# Nanobody edits against an acyl carrier protein

The target is an acyl carrier protein from Acholeplasmataceae.

Target sequence: MIFEKIKDLIATQLSLDTSTITLDTRFKEDLGLDSLDALELVMEAEKTFQINISDATLQNFKTVQDIVFYITKNTS

Starting nanobody, numbered sequentially along the chain: QVQLVESGGGLVQAGGSLRLSCAVSGRTSSVLAVGWFRQAPGKEREFVATIIWSEDLALYADSVKGRFTISRDTAKNMVFLQMNSLKIEDTALYYCAVDTDPDSVSYYLASEYDYWGQGTQVTVSS

Backbone model:
Amino acid sequence: MIFEKIKDLIATQLSLDTSTITLDTRFKEDLGLDSLDALELVMEAEKTFQINISDATLQNFKTVQDIVFYITKNTS
Amino acid sequence: QVQLVESGGGLVQAGGSLRLSCAVSGRTSSVLAVGWFRQAPGKEREFVATIIWSEDLALYADSVKGRFTISRDTAKNMVFLQMNSLKIEDTALYYCAVDTDPDSVSYYLASEYDYWGQGTQVTVSS
């Protein structure tokens, strides 16, 4: 459930086909995200899931799995 | 304080299976994820798998995907690692570990886990 919401969010923000996004997808290496793209994605995730993501935490997101792990831990 | 006790290790032939158990006790309400790590002699501790306590979401190292399954029984405060199709390179001391930090992200890093068991030895022979 959370993975599908995150996949849809990434696909929408980056204008990608959702079928190309897996848990193993790396933001920089596979999707080519720069720092601005990453910040915008995180801001939308904060809004969608009603959470706060610190700058230190943001720097640790390398793959879709990282975000899914973090959000799943922090939502009831 | 959270306490962890691993069991189920032993000697097994390549291609065989073992099931490891981790009993979690103490302040279990603080547990967010439970992971398995392993350490072979002369090597650094390596991530194997982790499971989120509340949502039954499991994540695996590439080297074990399709062969190992992590599961949990929240009623019994137990975490399990079912290891199938074992290889000689799976030989290691296996540790379970608990993540209690809601801000941690890098689930594959040992430094992100707060409490550790003493380990259980798995030896795979040819």
């Amino acid at each position: 459930m959370i993975f599908e919401k995150i996949k849809d969010l990434i696909a929408t923000q980056l204008s990608l086909d959702t079928s190309t996004i897996t848990l193993d997808t790396r933001f920089k290496e596979d999707l080519g995200l720069d720092s601005l793209d990453a910040l915008e994605l995180v801001m939308e995730a904060e809004k969608t899931f009603q959470i706060n993501i610190s700058d230190a935490t943001l720097q640790n997101f390398k793959t879709v799995q990282d975000i899914v792990f973090y959000i799943t831990k922090n939502t009831s | 304080q959270v306490q962890l006790v691993e069991s189920g290790g032993g000697l097994v032939q390549a291609g065989g299976s073992l099931r490891l158990s981790c009993a979690v006790s103490g302040r279990t309400s603080s547990v967010l994820a439970v992971g398995w790590f392993r350490q072979a002699p002369g090597k650094e501790r390596e991530f194997v798998a982790t499971i989120i306590w509340s949502e039954d979401l499991a994540l695996y190292a590439d080297s074990v995907k399709g062969r190992f399954t992590i599961s949990r029984d929240t009623a019994k405060n137990m975490v399990f690692l079912q290891m199938n199709s074992l290889k000689i390179e799976d030989t290691a001391l296996y540790y379970c570990a608990v993540d209690t930090d809601p801000d941690s992200v890098s689930y594959y890093l040992a430094s992100e886990y707060d409490y550790w068991g003493q380990g259980t030895q798995v030896t795979v022979s040819s």

Every structure and binding effect described here is computed, not measured.

## Asp101→Trp and Val105→Ile

In the binder's CDR3 loop, Asp101 makes a backbone hydrogen bond to target Lys73, and Val105 rests against target Thr57, Asn60, Phe61, Asp66 and Tyr70. With both edits, predicted binding comes out far weaker than for the parent, here the starting design. No reliable pose emerges. The larger side chains may crowd a closely fitted loop.

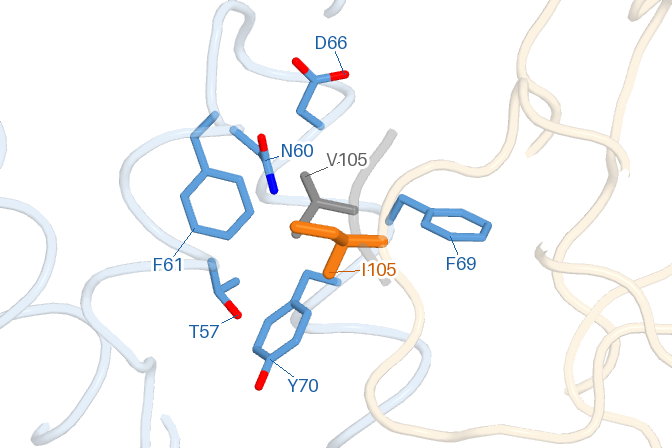
Val105→Ile, with the old side chain gray, the new one orange, and target residues including Asn60, Phe61 and Asp66 blue. In every panel, a dashed line is a polar contact in that particular model; the text counts only contacts that most of the models share.

## Ile52→Gln and Asp103→Val

CDR2 Ile52 contacts target Phe69, Thr72 and Lys73, while CDR3 Asp103 grazes target Thr57 and Tyr70. Predicted engagement of the target drops sharply. The variant cannot be placed with confidence. A long polar amide may suit the aromatic patch poorly, or losing the aspartate may disturb CDR3.

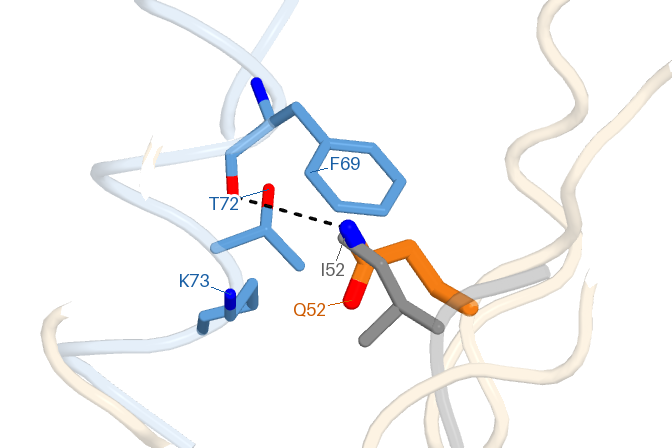
Ile52→Gln beside target Phe69, Thr72 and Lys73.

## Thr50→Met and Val105→Trp

CDR2 Thr50 brushes target Phe69, and binder Val105 occupies the patch around target Phe61. The variant's computed affinity trails the parent's. Its pose is uncertain. Both enlargements of Val105 accompany losses, suggesting limited room, though neither is tested alone.

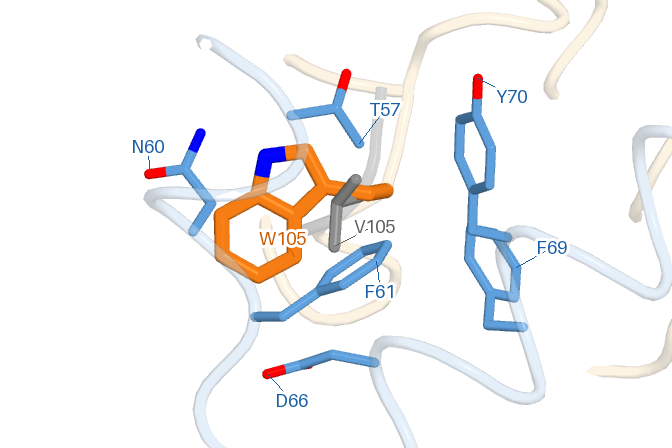
Val105→Trp among target Asn60, Phe61, Asp66 and Tyr70.

## Ser104→Gly and Tyr108→Arg

In CDR3, Ser104 hydrogen-bonds to target Lys73 through both backbone and side chain, and Tyr108 skims target Asn60 and Asp66. Modeling suggests that these edits loosen binding. No dependable complex results. Glycine removes the bonding hydroxyl and adds flexibility, a plausible cost, although the arginine may contribute.

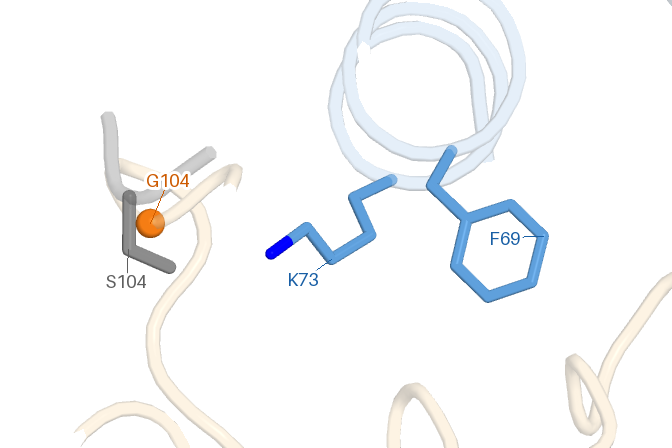
Ser104→Gly near target Phe69 and Lys73.

## Ile52→Thr and Tyr107→His

Binder Ile52 lies against target Phe69, Thr72 and Lys73. CDR3 Tyr107 contacts target Gln65 and Phe69 and hydrogen-bonds to the former. The prediction for this pair is an improvement, and the variant becomes the parent.

Both smaller residues keep their packing partners, though the bond to Gln65 disappears, as does binder Val105's contact with target Tyr70. Threonine, unlike glutamine, retains isoleucine's branching near the backbone, which may preserve the fit. The contacts do not explain the gain itself.

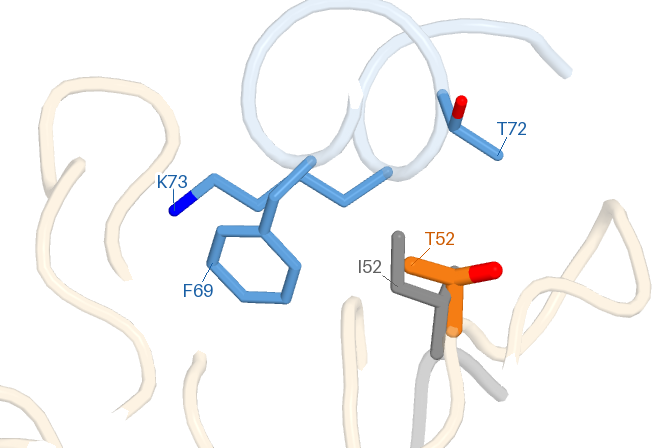
Ile52→Thr with target Phe69, Thr72 and Lys73.

## Glu55→Asp and Leu57→Met

In CDR2, Glu55 touches target Thr72 and Thr75, and Leu57 touches target Val68 and Thr72. With these edits, modeled binding is weaker than the parent's. Asp55 loses Thr75, while Met57 and binder Thr50 gain contact with target Phe69. The aspartate's shorter reach or the methionine's flexibility may outweigh the added packing.

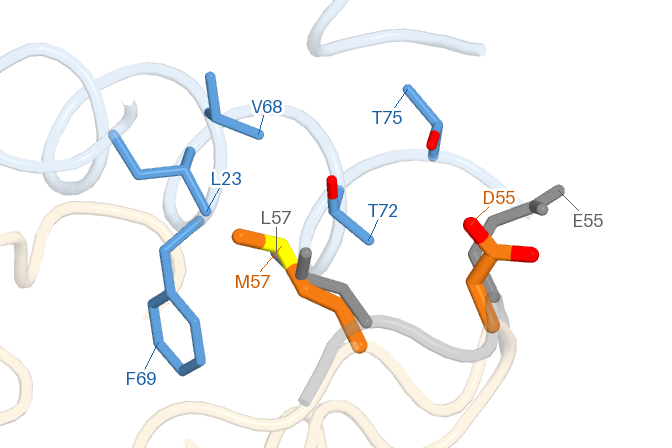
Leu57→Met and Glu55→Asp near target Val68, Phe69, Thr72 and Thr75.

## Tyr113→Leu

CDR3 Tyr113 makes only glancing contact with target Phe69. Computed engagement wanes with leucine here. Leu113 has no persistent target contact, and binder Thr50 settles against Phe69. The tyrosine ring may help support the loop's shape from the edge of the interface.

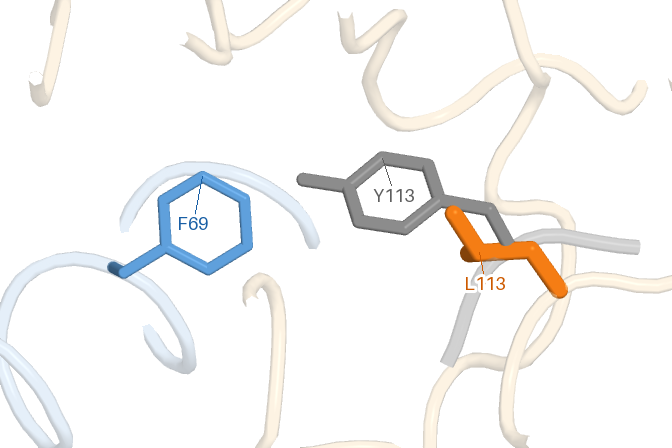
Tyr113→Leu near target Phe69.

## Ser54→Pro and Ser104→Asn

CDR2 Ser54 lightly touches target Thr75 and Ser76, while binder Ser104 bonds to target Lys73. The variant's predicted affinity falls below the parent's. Asn104 keeps only the backbone bond, and Pro54 grazes target Thr72, Lys73 and Thr75. Binder Thr52 loses Lys73, and binder Glu55 trades Thr72 for target Ile2. A looser hold on the lysine or a reshaped CDR2 could be responsible.

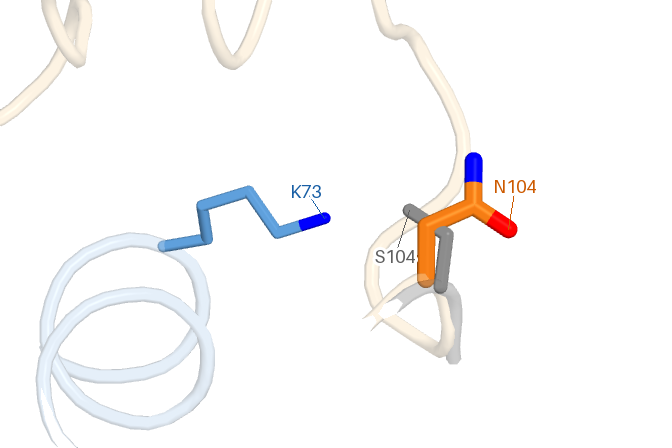
Ser104→Asn beside target Lys73.

## Ser106→Tyr

CDR3 Ser106 has no lasting contact with the target. The modeled complex suggests that tyrosine tightens binding, and the edit is carried forward.

Tyr106 lies against target Asn60 and Asp66 and hydrogen-bonds to the Asn60 backbone. Its ring probably spans a gap that serine cannot, bringing a hydroxyl to a polar surface. The salt bridge between binder framework Lys65 and target Asp24 is lost, so it appears dispensable.

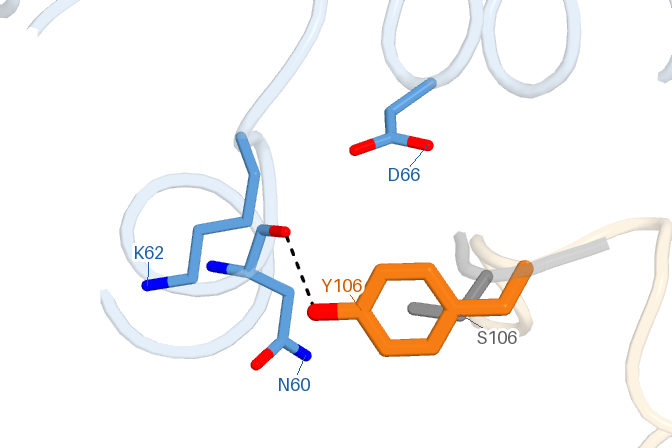
Ser106→Tyr with target Asn60, Lys62 and Asp66.

## Ser54→Thr and Leu57→Phe

Binder Ser54 borders target Thr75 and Ser76, and binder Leu57 rests on target Val68 and Thr72. The prediction is essentially no change, and the parent stays. Thr54 hydrogen-bonds to the Thr75 backbone, Phe57 adds target Leu23 and Phe69, and binder Leu59 meets target Gln65. These extra contacts bring no evident benefit.

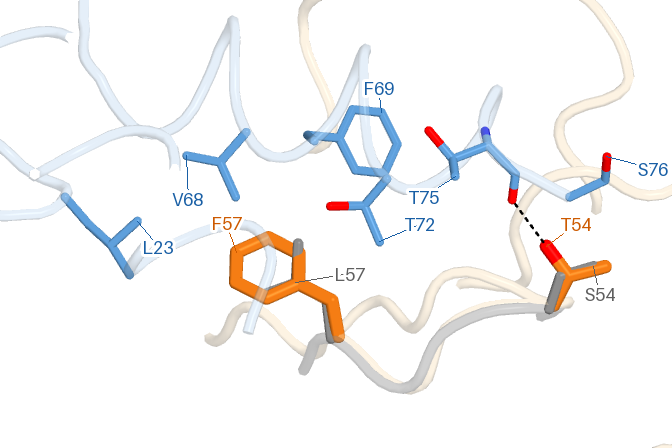
Leu57→Phe and Ser54→Thr near target Leu23, Val68, Phe69, Thr72 and Thr75.

## Leu32→Ile and Tyr106→Asp

CDR1 Leu32 leans on target Lys73, and binder Tyr106 covers target Asn60 and Asp66. With both replaced, predicted binding comes out far weaker. There is no trustworthy pose. Aspartate removes the ring and may be repelled by Asp66, but the isoleucine could also contribute.

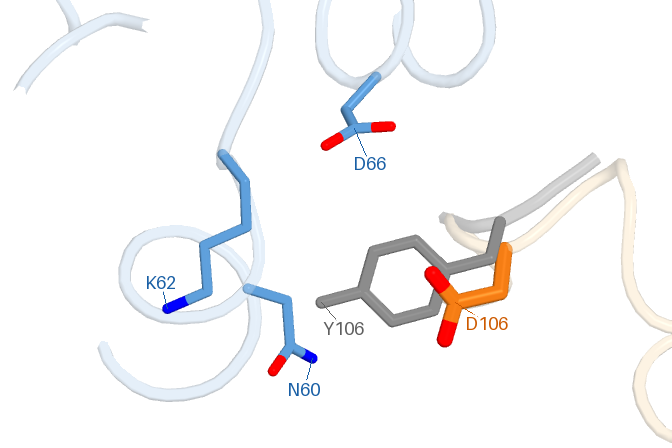
Tyr106→Asp laid onto the parent's pose, with target Asn60, Lys62 and Asp66.

## Ser54→Asp and His107→Phe

Binder Ser54 skirts target Thr75 and Ser76, while binder His107 contacts target Gln65 and Phe69. Modeled engagement falls steeply. Both new residues keep the same partners, so contacts do not explain the loss. A negative charge near the target's C-terminus, or a nonpolar ring beside Gln65, may be unfavorable.

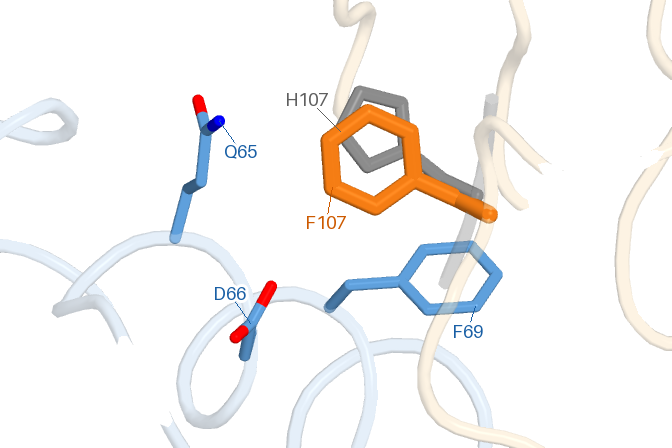
His107→Phe with target Gln65, Asp66 and Phe69.

## Glu55→Gln and Asp99→Glu

Binder Glu55 touches target Thr72, and CDR3 Asp99 forms a salt bridge with target Lys73. The variant's expected affinity roughly equals that of the parent, which is retained. Gln55 keeps Thr72. Glu99 preserves the bridge and adds packing against Lys73 and target Phe69, but binder Ser104 loses its side-chain bond. These changes may cancel.

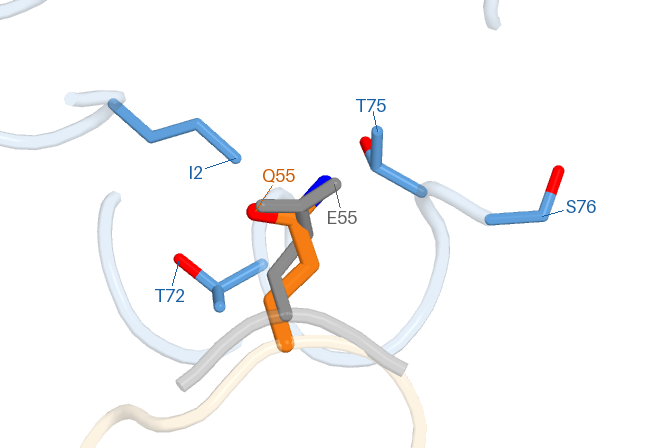
Glu55→Gln near target Ile2, Thr72, Thr75 and Ser76.

## Leu57→Phe

Binder Leu57, which contacts target Val68 and Thr72, now changes alone. The modeled complex suggests about the same binding, and the edit is not kept. Phe57 again adds target Leu23 and Phe69, and binder Leu59 reaches target Gln65. Leucine apparently covers this hydrophobic patch well enough.

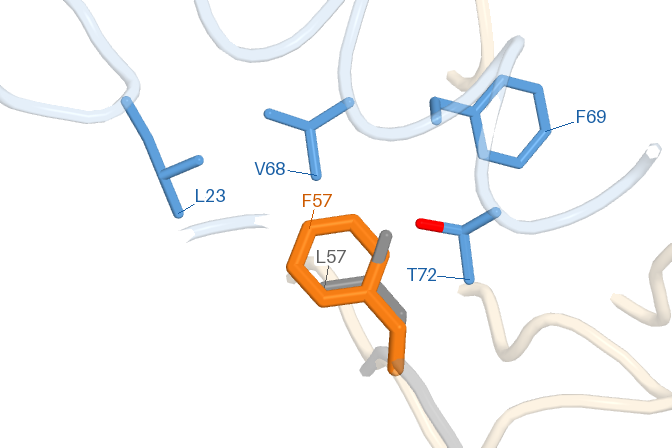
Leu57→Phe with target Leu23, Val68, Phe69 and Thr72.

## Tyr108→Asp and Glu112→Asp

Neither of these CDR3 residues holds a stable target contact in the parent. The computed result is an improvement, and both edits are kept. The aspartates also make no consistent contact, although binder Leu59 gains target Gln65. That contact appears in neutral variants too, so it is not a sufficient explanation. An indirect effect on loop shape is possible.

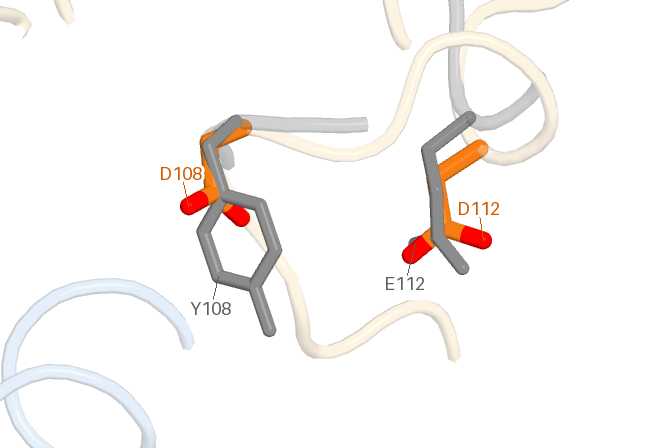
Tyr108→Asp and Glu112→Asp, with no target residue close enough to draw.

## Leu32→Ile and Ser104→Glu

Binder Leu32 presses against target Lys73, and binder Ser104 hydrogen-bonds to it. With these edits, predicted binding is far weaker than the parent's. Ile32 keeps its contact, but Glu104 retains only the backbone bond and forms no salt bridge. Binder Thr52 loses Lys73 and binder Glu55 loses target Thr75, while binder Lys65 regains target Asp24. Glutamate may be too long to replace serine, though Leu32→Ile accompanies a large loss both times it appears.

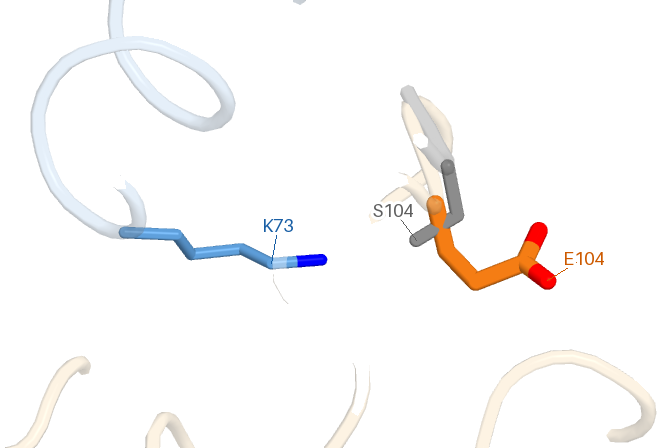
Ser104→Glu beside target Lys73.

## The final design and what the predictions favor

The best design carries Ile52→Thr, Ser106→Tyr, Tyr107→His, Tyr108→Asp and Glu112→Asp. It is predicted to bind far better than the starting nanobody, with a confidently modeled interface.

Final sequence: QVQLVESGGGLVQAGGSLRLSCAVSGRTSSVLAVGWFRQAPGKEREFVATITWSEDLALYADSVKGRFTISRDTAKNMVFLQMNSLKIEDTALYYCAVDTDPDSVYHDLASDYDYWGQGTQVTVSS

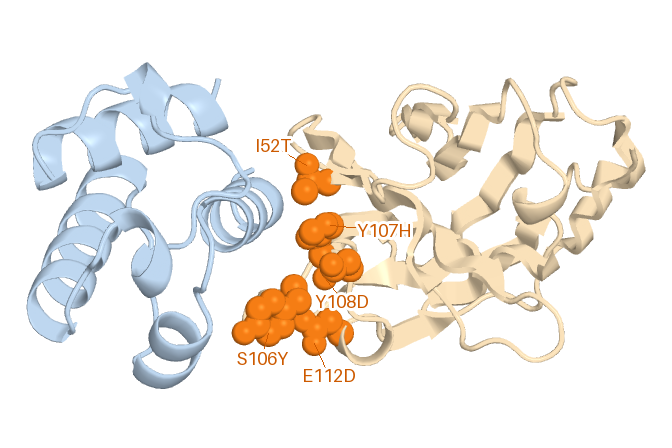
The final complex, with the target pale blue, the binder pale orange and side chains that differ from the start as orange spheres.

The predictions favor a binder that surrounds Phe69 and Lys73 on the target's last helix. Binder Ala33, Thr52, Leu59 and His107 enclose the phenylalanine, with compact threonine and polar histidine preferred as a pair over isoleucine and tyrosine. The lysine is held by binder Leu32 and Thr52, an acid at 99, backbone bonds from 101 and 104, and the small hydroxyl side chain of Ser104.

Near target Asn60 and Asp66, the models favor a small hydrophobic valine at binder position 105 and tyrosine at 106, the only gain traced to a single edit. Leucine or phenylalanine at 57 suits target Val68. At the binder's periphery, Tyr113 is preferred to leucine, and aspartates at 108 and 112 help together for unclear reasons.

The predictions disfavor variants that enlarge binder Val105, replace Ser104, or carry Ile32, Gln52, Asp54, Asp106 or Phe107, although each of these warnings rests on paired edits. Added contacts alone do not reliably improve predicted binding.